Reading mutations in a minibinder for Lactococcus adenylate cyclase

The starting design is an 84-residue minibinder that lies against an adenylate cyclase from Lactococcus, touching it with helices 1 and 3.

Target sequence: MIEKEYKILLSSFQYEKIKQILEFSEFREQNNYYYETELFELVNKGLTTRIRAVRDEYLFQIKNKLKNKVHGVTTKEEFEQSIKEIPKVIEVEKIENILGFKLNIDSKYAYNIGVLNTKRYICYMNDCEIALDKNEYLGKTDFELEIEFCENESQALDIIDSLNLDKTMSPVGKYKRFLLEKMKHQKKVIEKYE

Starting design: SKMTPEELVAELRRVMKKYYMMKIKGSAGIPPTKEELEEAARELVSIIAEAEKKIGEMSPETLASYRKKQPQAKEIVEEVKRAQ

Backbone model:
């Protein structure tokens, strides 16, 4: 499945304003359990590997970042399958089998490296899915708006403009923000014991 | 230097991880400097050169680990060179 979306990081003020302006039809709480090799090889191949938990449902998901055709738009190929539990490790070979190609990396296993909690409000406008997220991970809170579209990029841009947002404000996704925060924690621990 | 084969393979892994972390930061809008990239590449070249001198001292486990990592480390070096 090919996903196209805009991602915009929000201040807490922007989040509260948008939450009041838009009429959301759906709310859910989700946890993203991220999996990565010790050398960060999956993300360096453009992959986000996770188990998304919503209520009692677990989805093993692999997002493969594709070349962007339009400024500010993230294009990803997404693979997913239902699973019954959150594993401690995932074999790289299983990931390769789902993708249909070899990654040519050293590691055989990806490990659960942590969780990102999201409280998500969803509405639909003009064939666009709008998600307003409050994310919590590693002691950090941030906010974002995601607008997913297939063919109607102009309608997504109209929504962004109506909310007084700038499509160029933040292209950095949840997983990379999670990794950056995790790296800050690891560096702080290493420096303490050096 | 006087590093053991095991220490050289561990150091190779550490520098590879450092490079991959710099790439993550770069993709998030915090690019490494040219000097940081070139330093990582020089470290990898130096470690590989020392490890090659000590291949005969490596245990089967250490040699296997080295043979898996060395091509990835060489690819990093070539990637840095191409970016220049």
């Amino acid at each position: 499945m090919i996903e196209k979306e805009y991602k915009i990081l929000l201040s807490s003020f922007q989040y509260e304003k948008i939450k009041q302006i838009l009429e959301f039809s759906e709310f859910r709480e989700q946890n993203n359990y991220y999996y990565e090799t010790e050398l960060f090889e999956l993300v360096n191949k453009g992959l986000t590997t996770r188990i998304r938990a919503v209520r009692d449902e677990y989805l093993f998901q692999i997002k493969n970042k594709l070349k962007n055709k339009v400024h500010g738009v993230t294009t990803k190929e997404e693979f997913e399958q239902s699973i019954k539990e959150i594993p401690k490790v995932i074999e790289v070979e299983k990931i390769e089998n789902i993708l249909g190609f070899k990654l040519n990396i050293d590691s055989k296993y990806a490990y659960n490296i942590g969780v990102l909690n999201t409280k998500r409000y969803i509405c639909y406008m003009n064939d666009c899915e709008i998600a307003l997220d409050k994310n919590e991970y590693l002691g950090k809170t941030d906010f974002e708006l995601e607008i997913e579209f297939c063919e109607n990029e102009s309608q997504a841009l109209d929504i962004i403009d109506s909310l007084n947002l700038d499509k160029t404000m933040s292209p950095v996704g949840k997983y990379k923000r999670f990794l950056l925060e995790k790296m800050k924690h690891q560096k702080k621990v290493i420096e303490k014991y050096e | 230097s006087k590093m053991t084969p095991e220490e050289l393979v561990a150091e190779l892994r550490r520098v590879m991880k450092k490079y991959y972390m710099m790439k993550i930061k770069g993709s998030a809008g915090i690019p490494p400097t040219k000097e940081e990239l070139e330093e990582a590449a020089r470290e990898l070249v130096s470690i590989i050169a020392e490890a090659e001198k000590k291949i005969g001292e490596m245990s089967p486990e250490t040699l296997a680990s080295y043979r898996k990592k060395q091509p990835q480390a060489k690819e990093i070096v070539e990637e840095v060179k191409r970016a220049q």

Binder helix 1 runs from the target's E38, L39 and F40, past V43 and N44, to a surface formed by V172, K176, L179, L180 and M183. Binder helix 3 meets the target loop around I105 and D106. All structures and effects on binding here are computed, and none has been measured. Each mutant is made from the working design, the best so far, and compared with it.

1. What does R13H+K17E do? Binder R13 forms a salt bridge with target E38 and touches L39, while binder K17 rests on target L39 and F40. Prediction: affinity is much lower, and the mutant has no reliable placement on the target. Two positive charges give way to a mostly neutral ring and an acid near E38, which is plausibly unfavorable, but this mutant cannot separate the two effects.

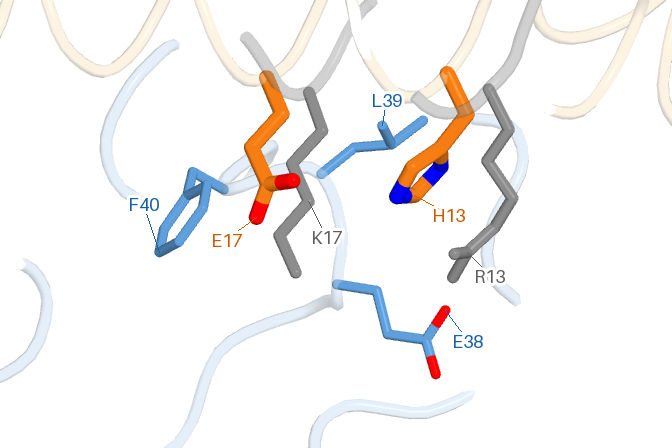
R13H+K17E beside target E38, L39 and F40, with old side chains in gray, new ones in orange and target residues in blue. In every panel, a dashed line is a polar contact in that particular model; some don't hold up in repeat predictions, and the text doesn't count them.

2. How does R13K fare? Lysine keeps the positive charge with which binder R13 pairs with target E38. Prediction: affinity is far lower, with no dependable binding geometry. Charge alone seems insufficient. Arginine's flat, branched tip may offer hydrogen bonds that lysine's single amino group cannot reproduce here.

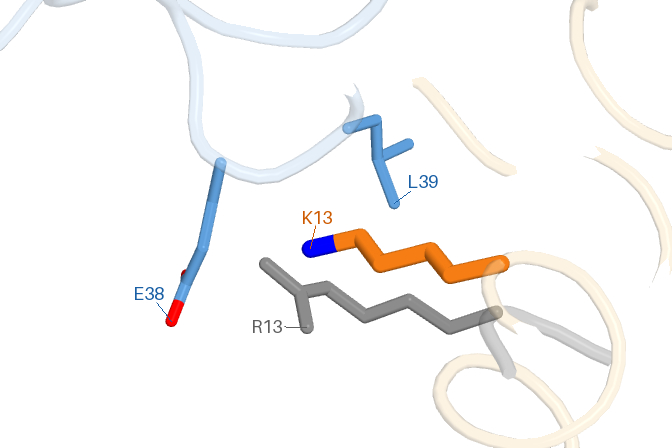
R13K, overlaid on the earlier design's pose, with target E38 and L39.

3. What follows from K17Y+I24L? Binder K17 lies on target L39 and F40, and binder I24 sits among target F40, V43, L179 and M183. Prediction: this pair has much lower affinity, and its position is uncertain. Tyrosine brings a bulky ring and leucine moves a branch point within a hydrophobic cluster. Either could disturb the fit.

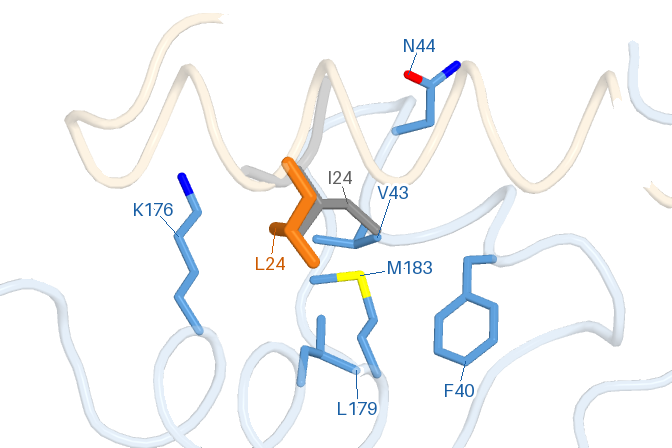
I24L among target F40, V43, L179 and M183.

4. What about K17R? The binder's lysine, which touches target L39 and F40, becomes another long, positive residue. Prediction: affinity is about the same, so the working design keeps K17. The arginine holds both contacts and adds a hydrogen bond to the backbone of target E38, which apparently brings little net gain.

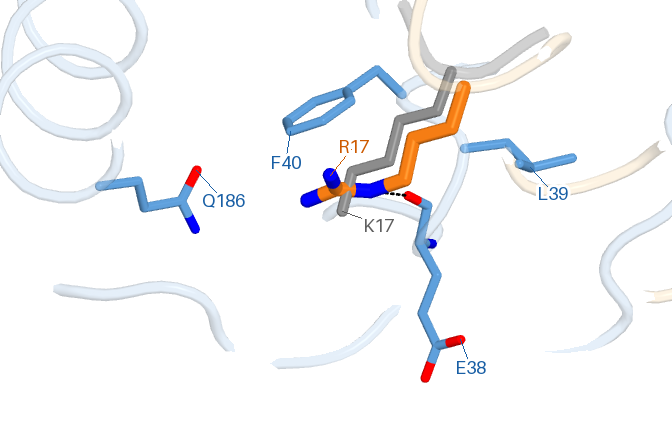
K17R with target E38, L39, F40 and Q186.

5. What is the effect of R13M? A long, nonpolar side chain replaces the binder arginine that meets target E38 and L39. Prediction: affinity is lower, and no trustworthy arrangement emerges. Methionine could cover a leucine, but it probably leaves E38 without a good polar partner.

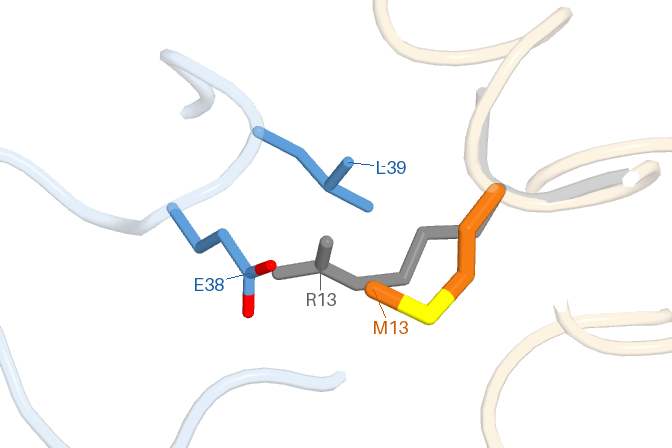
R13M next to target E38 and L39.

6. How does K23D compare? Binder K23 only grazes target N44, and aspartate shortens the side chain and reverses its charge. Prediction: much lower affinity, with the binder's placement unresolved. So slight a contact does not explain so large a loss. The lysine may help support the binder's own structure.

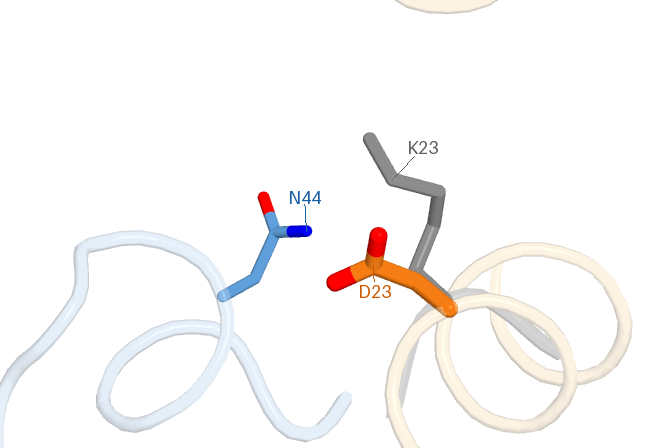
K23D near target N44.

7. What does K17E do on its own? It puts an acid where binder K17 lies across target L39 and F40. Prediction: affinity is again far lower, and the complex is poorly defined. Repulsion from nearby target E38 is a likely cause. This mutation alone could account for the loss in mutant 1.

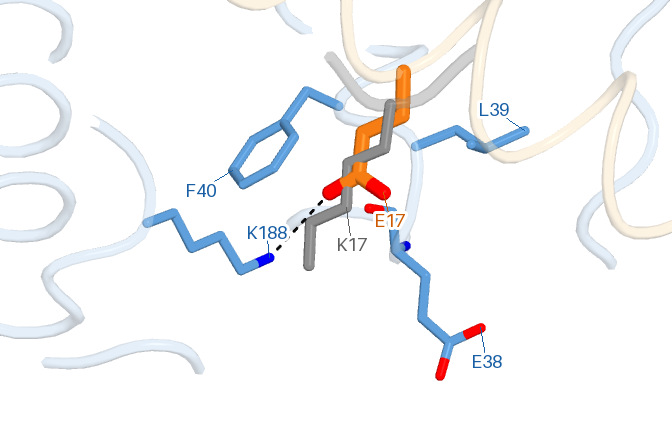
K17E with target E38, L39, F40 and K188.

8. What comes of K17L+I24M? Both new residues are hydrophobic. Binder K17 touches target L39 and F40, and binder I24 touches target F40, V43, L179 and M183. Prediction: the mutant's affinity is much lower, and it settles into no reliable position. Leucine removes a polar tip and methionine replaces a compact side chain with a flexible one, but their shares of the loss are unknown.

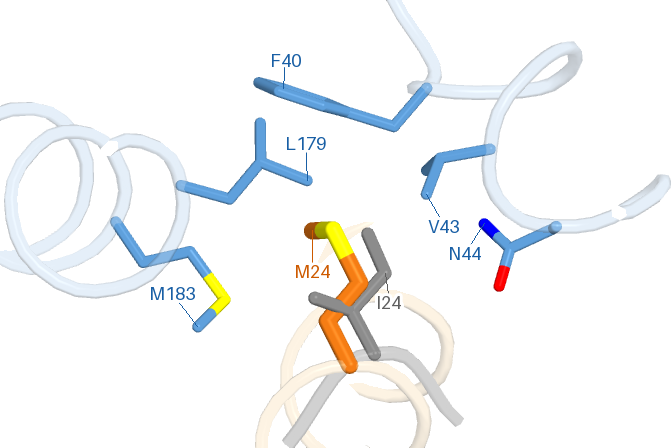
I24M among target F40, V43, L179 and M183.

9. What happens with A28P? The methyl group of binder A28 rests against target V172 and L180. Prediction: affinity is lower, and the docking is uncertain. Proline lacks a backbone NH and restricts backbone angles, so it may distort this end of helix 1.

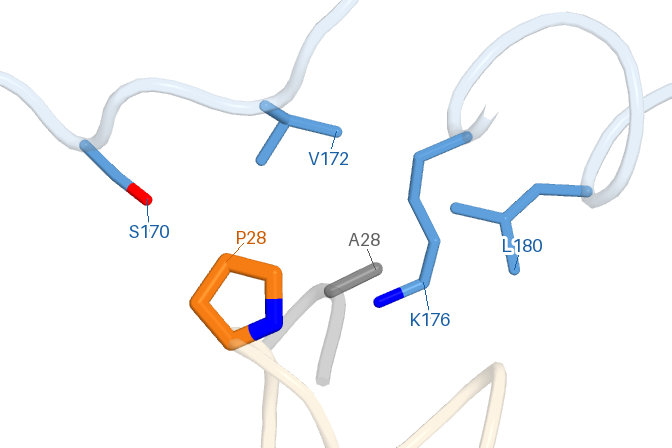
A28P with target V172, K176 and L180.

10. What does K17R+Y20G do? Binder K17 touches target L39 and F40, and the ring of binder Y20 lies against target L39 and N44. Prediction: affinity is higher, and this becomes the working design. R17 touches F40 and hydrogen bonds to the E38 backbone, while the backbone of G20 hydrogen bonds to N44. Binder M16 now reaches target L39, and binder K23 rests on N44. Since K17R alone changes little, the gain probably comes from removing the ring, which may let the helix sit closer. Y20G is not tested without R17, however.

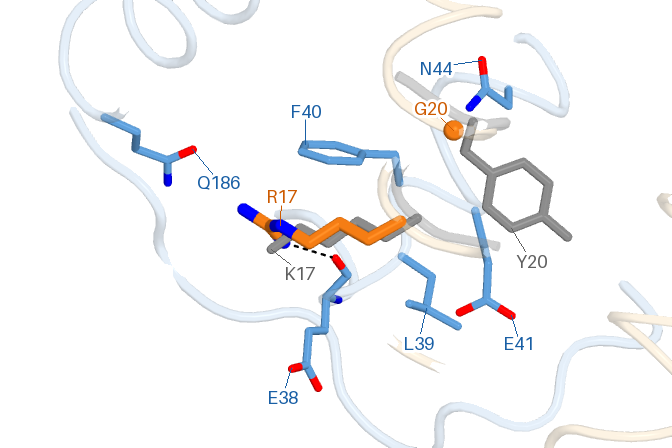
K17R+Y20G with target E38, L39, F40 and N44.

11. How does A28G fare? It removes the binder methyl group that meets target V172 and L180. Prediction: affinity comes out much lower. G28 hardly reaches L180, and farther along the helix binder M16 loses target L39. The methyl probably fills a small hydrophobic space and helps seat the helix, which glycine may also loosen.

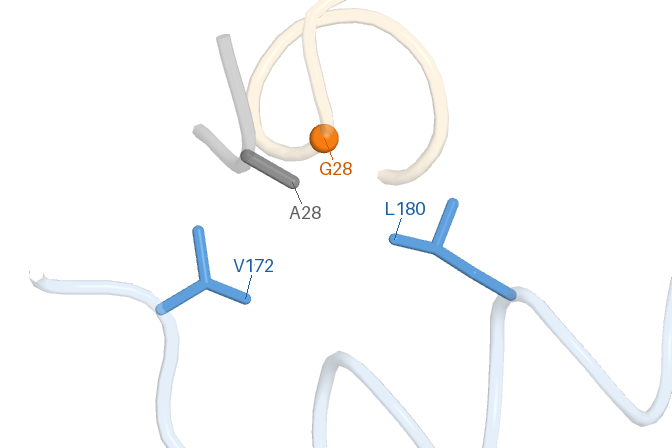
A28G beside target V172 and L180.

12. What about K23L? Binder K23, now lying against target N44, becomes a branched, nonpolar residue. Prediction: far lower affinity, without a dependable placement. Together with K23D, this suggests that lysine's length or positive charge matters, although the contacts do not show which.

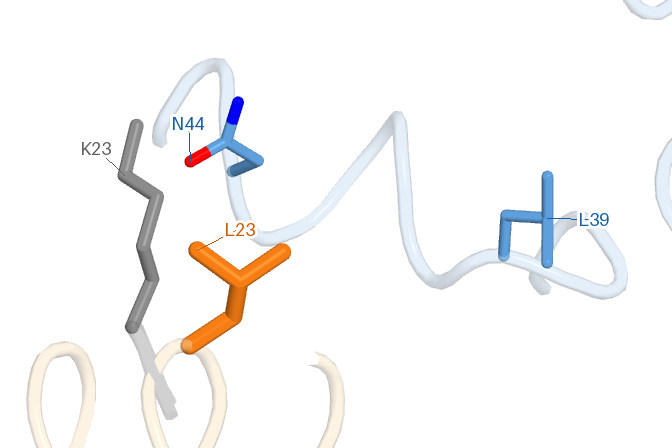
K23L with target L39 and N44.

13. What is the effect of M21Q? Binder M21 lies against target F40 and M183, and glutamine is similar in length but has a polar tip. Prediction: the mutant has higher affinity, and Q21 joins R17 and G20 in the working design. It touches the same target residues, so the contacts do not explain the gain. Perhaps its carbon stem does the packing while its amide faces water.

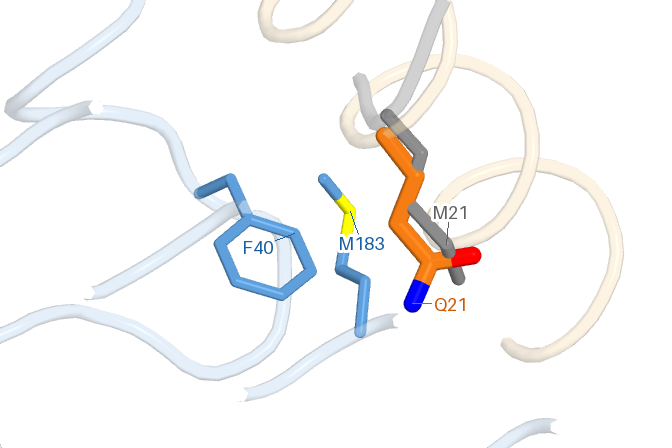
M21Q against target F40 and M183.

14. How does R17L compare? Binder R17 touches target F40 and hydrogen bonds to the backbone of target E38. Prediction: affinity is lower. Leucine touches L39 and F40 but cannot make that hydrogen bond, and binder K68 also loses a hydrogen bond to the backbone of target D106. Hydrophobic contact alone seems a poor substitute for a long, basic side chain here.

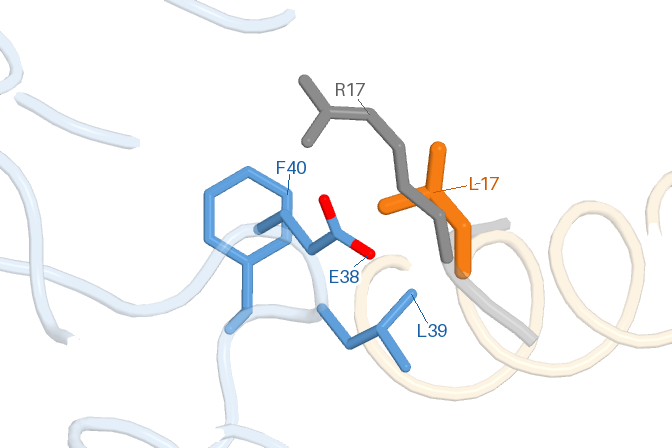
R17L with target E38, L39 and F40.

15. What follows from Q72F? On binder helix 3, Q72 touches target I105 and D106 and hydrogen bonds to the D106 backbone. Prediction: affinity is higher, so F72 is carried forward. The ring gives up the hydrogen bond, keeps contact with I105 and D106, and reaches target N104. Broader packing against this loop probably outweighs the lost polar interaction.

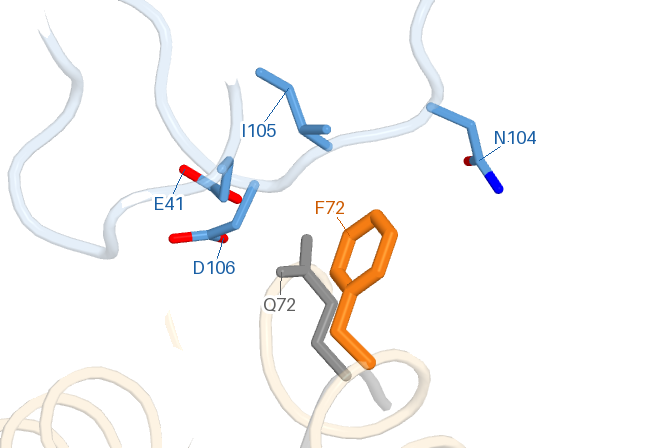
Q72F with target N104, I105 and D106.

16. What does R17Q+Q21R do? The binder's arginine and glutamine trade places. R17 meets the target's E38 backbone and F40, and Q21 meets target F40 and M183. Prediction: lower affinity, so the working design stays as it is. The new residues preserve those contacts, including the hydrogen bond, which leaves the loss unexplained. Positive charge may be more useful near E38 than near M183, but neither mutation is tested alone.

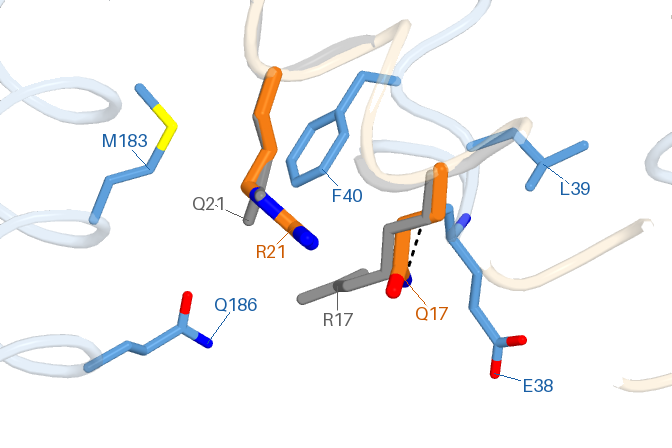
R17Q+Q21R with target E38, F40 and M183.

17. What happens with R13Q? Binder R13 rests on target E38 and forms a salt bridge with it, whereas glutamine is uncharged. Prediction: affinity is essentially unchanged, and the working design keeps R13. Q13 hydrogen bonds to E38 and touches target L39. A suitably shaped hydrogen bond donor may therefore matter more than charge, although lysine and methionine were tested in the starting design, before the other changes.

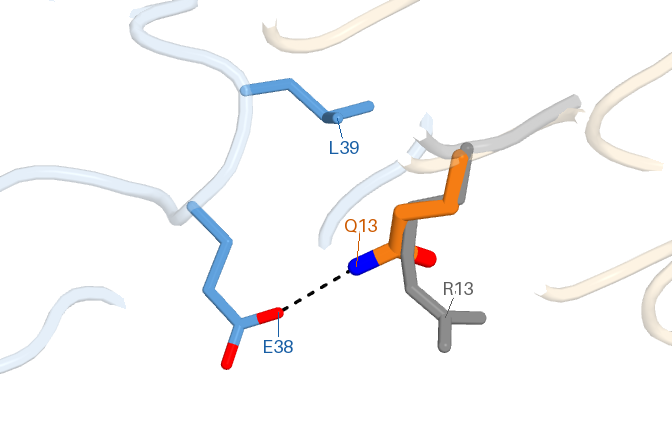
R13Q beside target E38 and L39.

The best design overall is mutant 15, which carries K17R+Y20G+M21Q+Q72F. Its predicted affinity is much higher than that of the starting design, and its interface is modelled with confidence.

Final design: SKMTPEELVAELRRVMRKYGQMKIKGSAGIPPTKEELEEAARELVSIIAEAEKKIGEMSPETLASYRKKQPFAKEIVEEVKRAQ

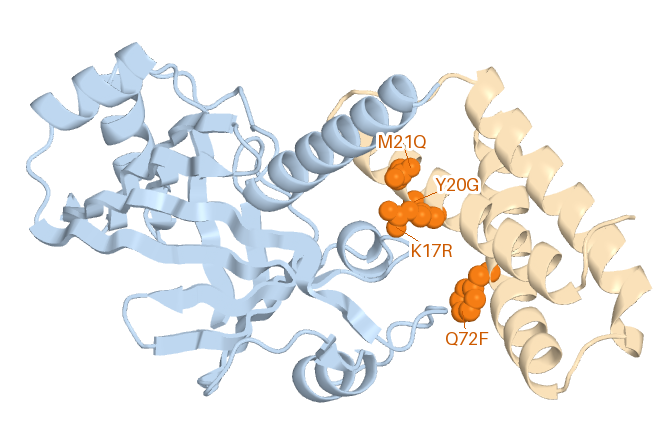
The whole final complex, with the target in pale blue, the binder in pale orange and side chains that differ from the start as orange spheres.

What does this target want from a binder? Near target E38, L39 and F40, the predictions favor long hydrogen bond donors: arginine or glutamine at binder position 13, and a basic residue at 17. They disfavor lysine or methionine at 13, and glutamate or leucine at 17. Near target N44, they favor glycine over tyrosine at binder position 20, at least alongside R17, with M16 covering target L39. Lysine at 23 is preferred to aspartate or leucine.

On the target's hydrophobic surface, the predictions favor glutamine over methionine at binder position 21, and alanine over glycine or proline at 28. Binder I24 is central to this patch and seems worth keeping, though its replacements are tested only in pairs. At the target's N104 to D106 loop, they favor phenylalanine at binder position 72. Binder K25, S27, K68 and K69 also contact the target, at M183, K176 and D106, but their preferences remain untested.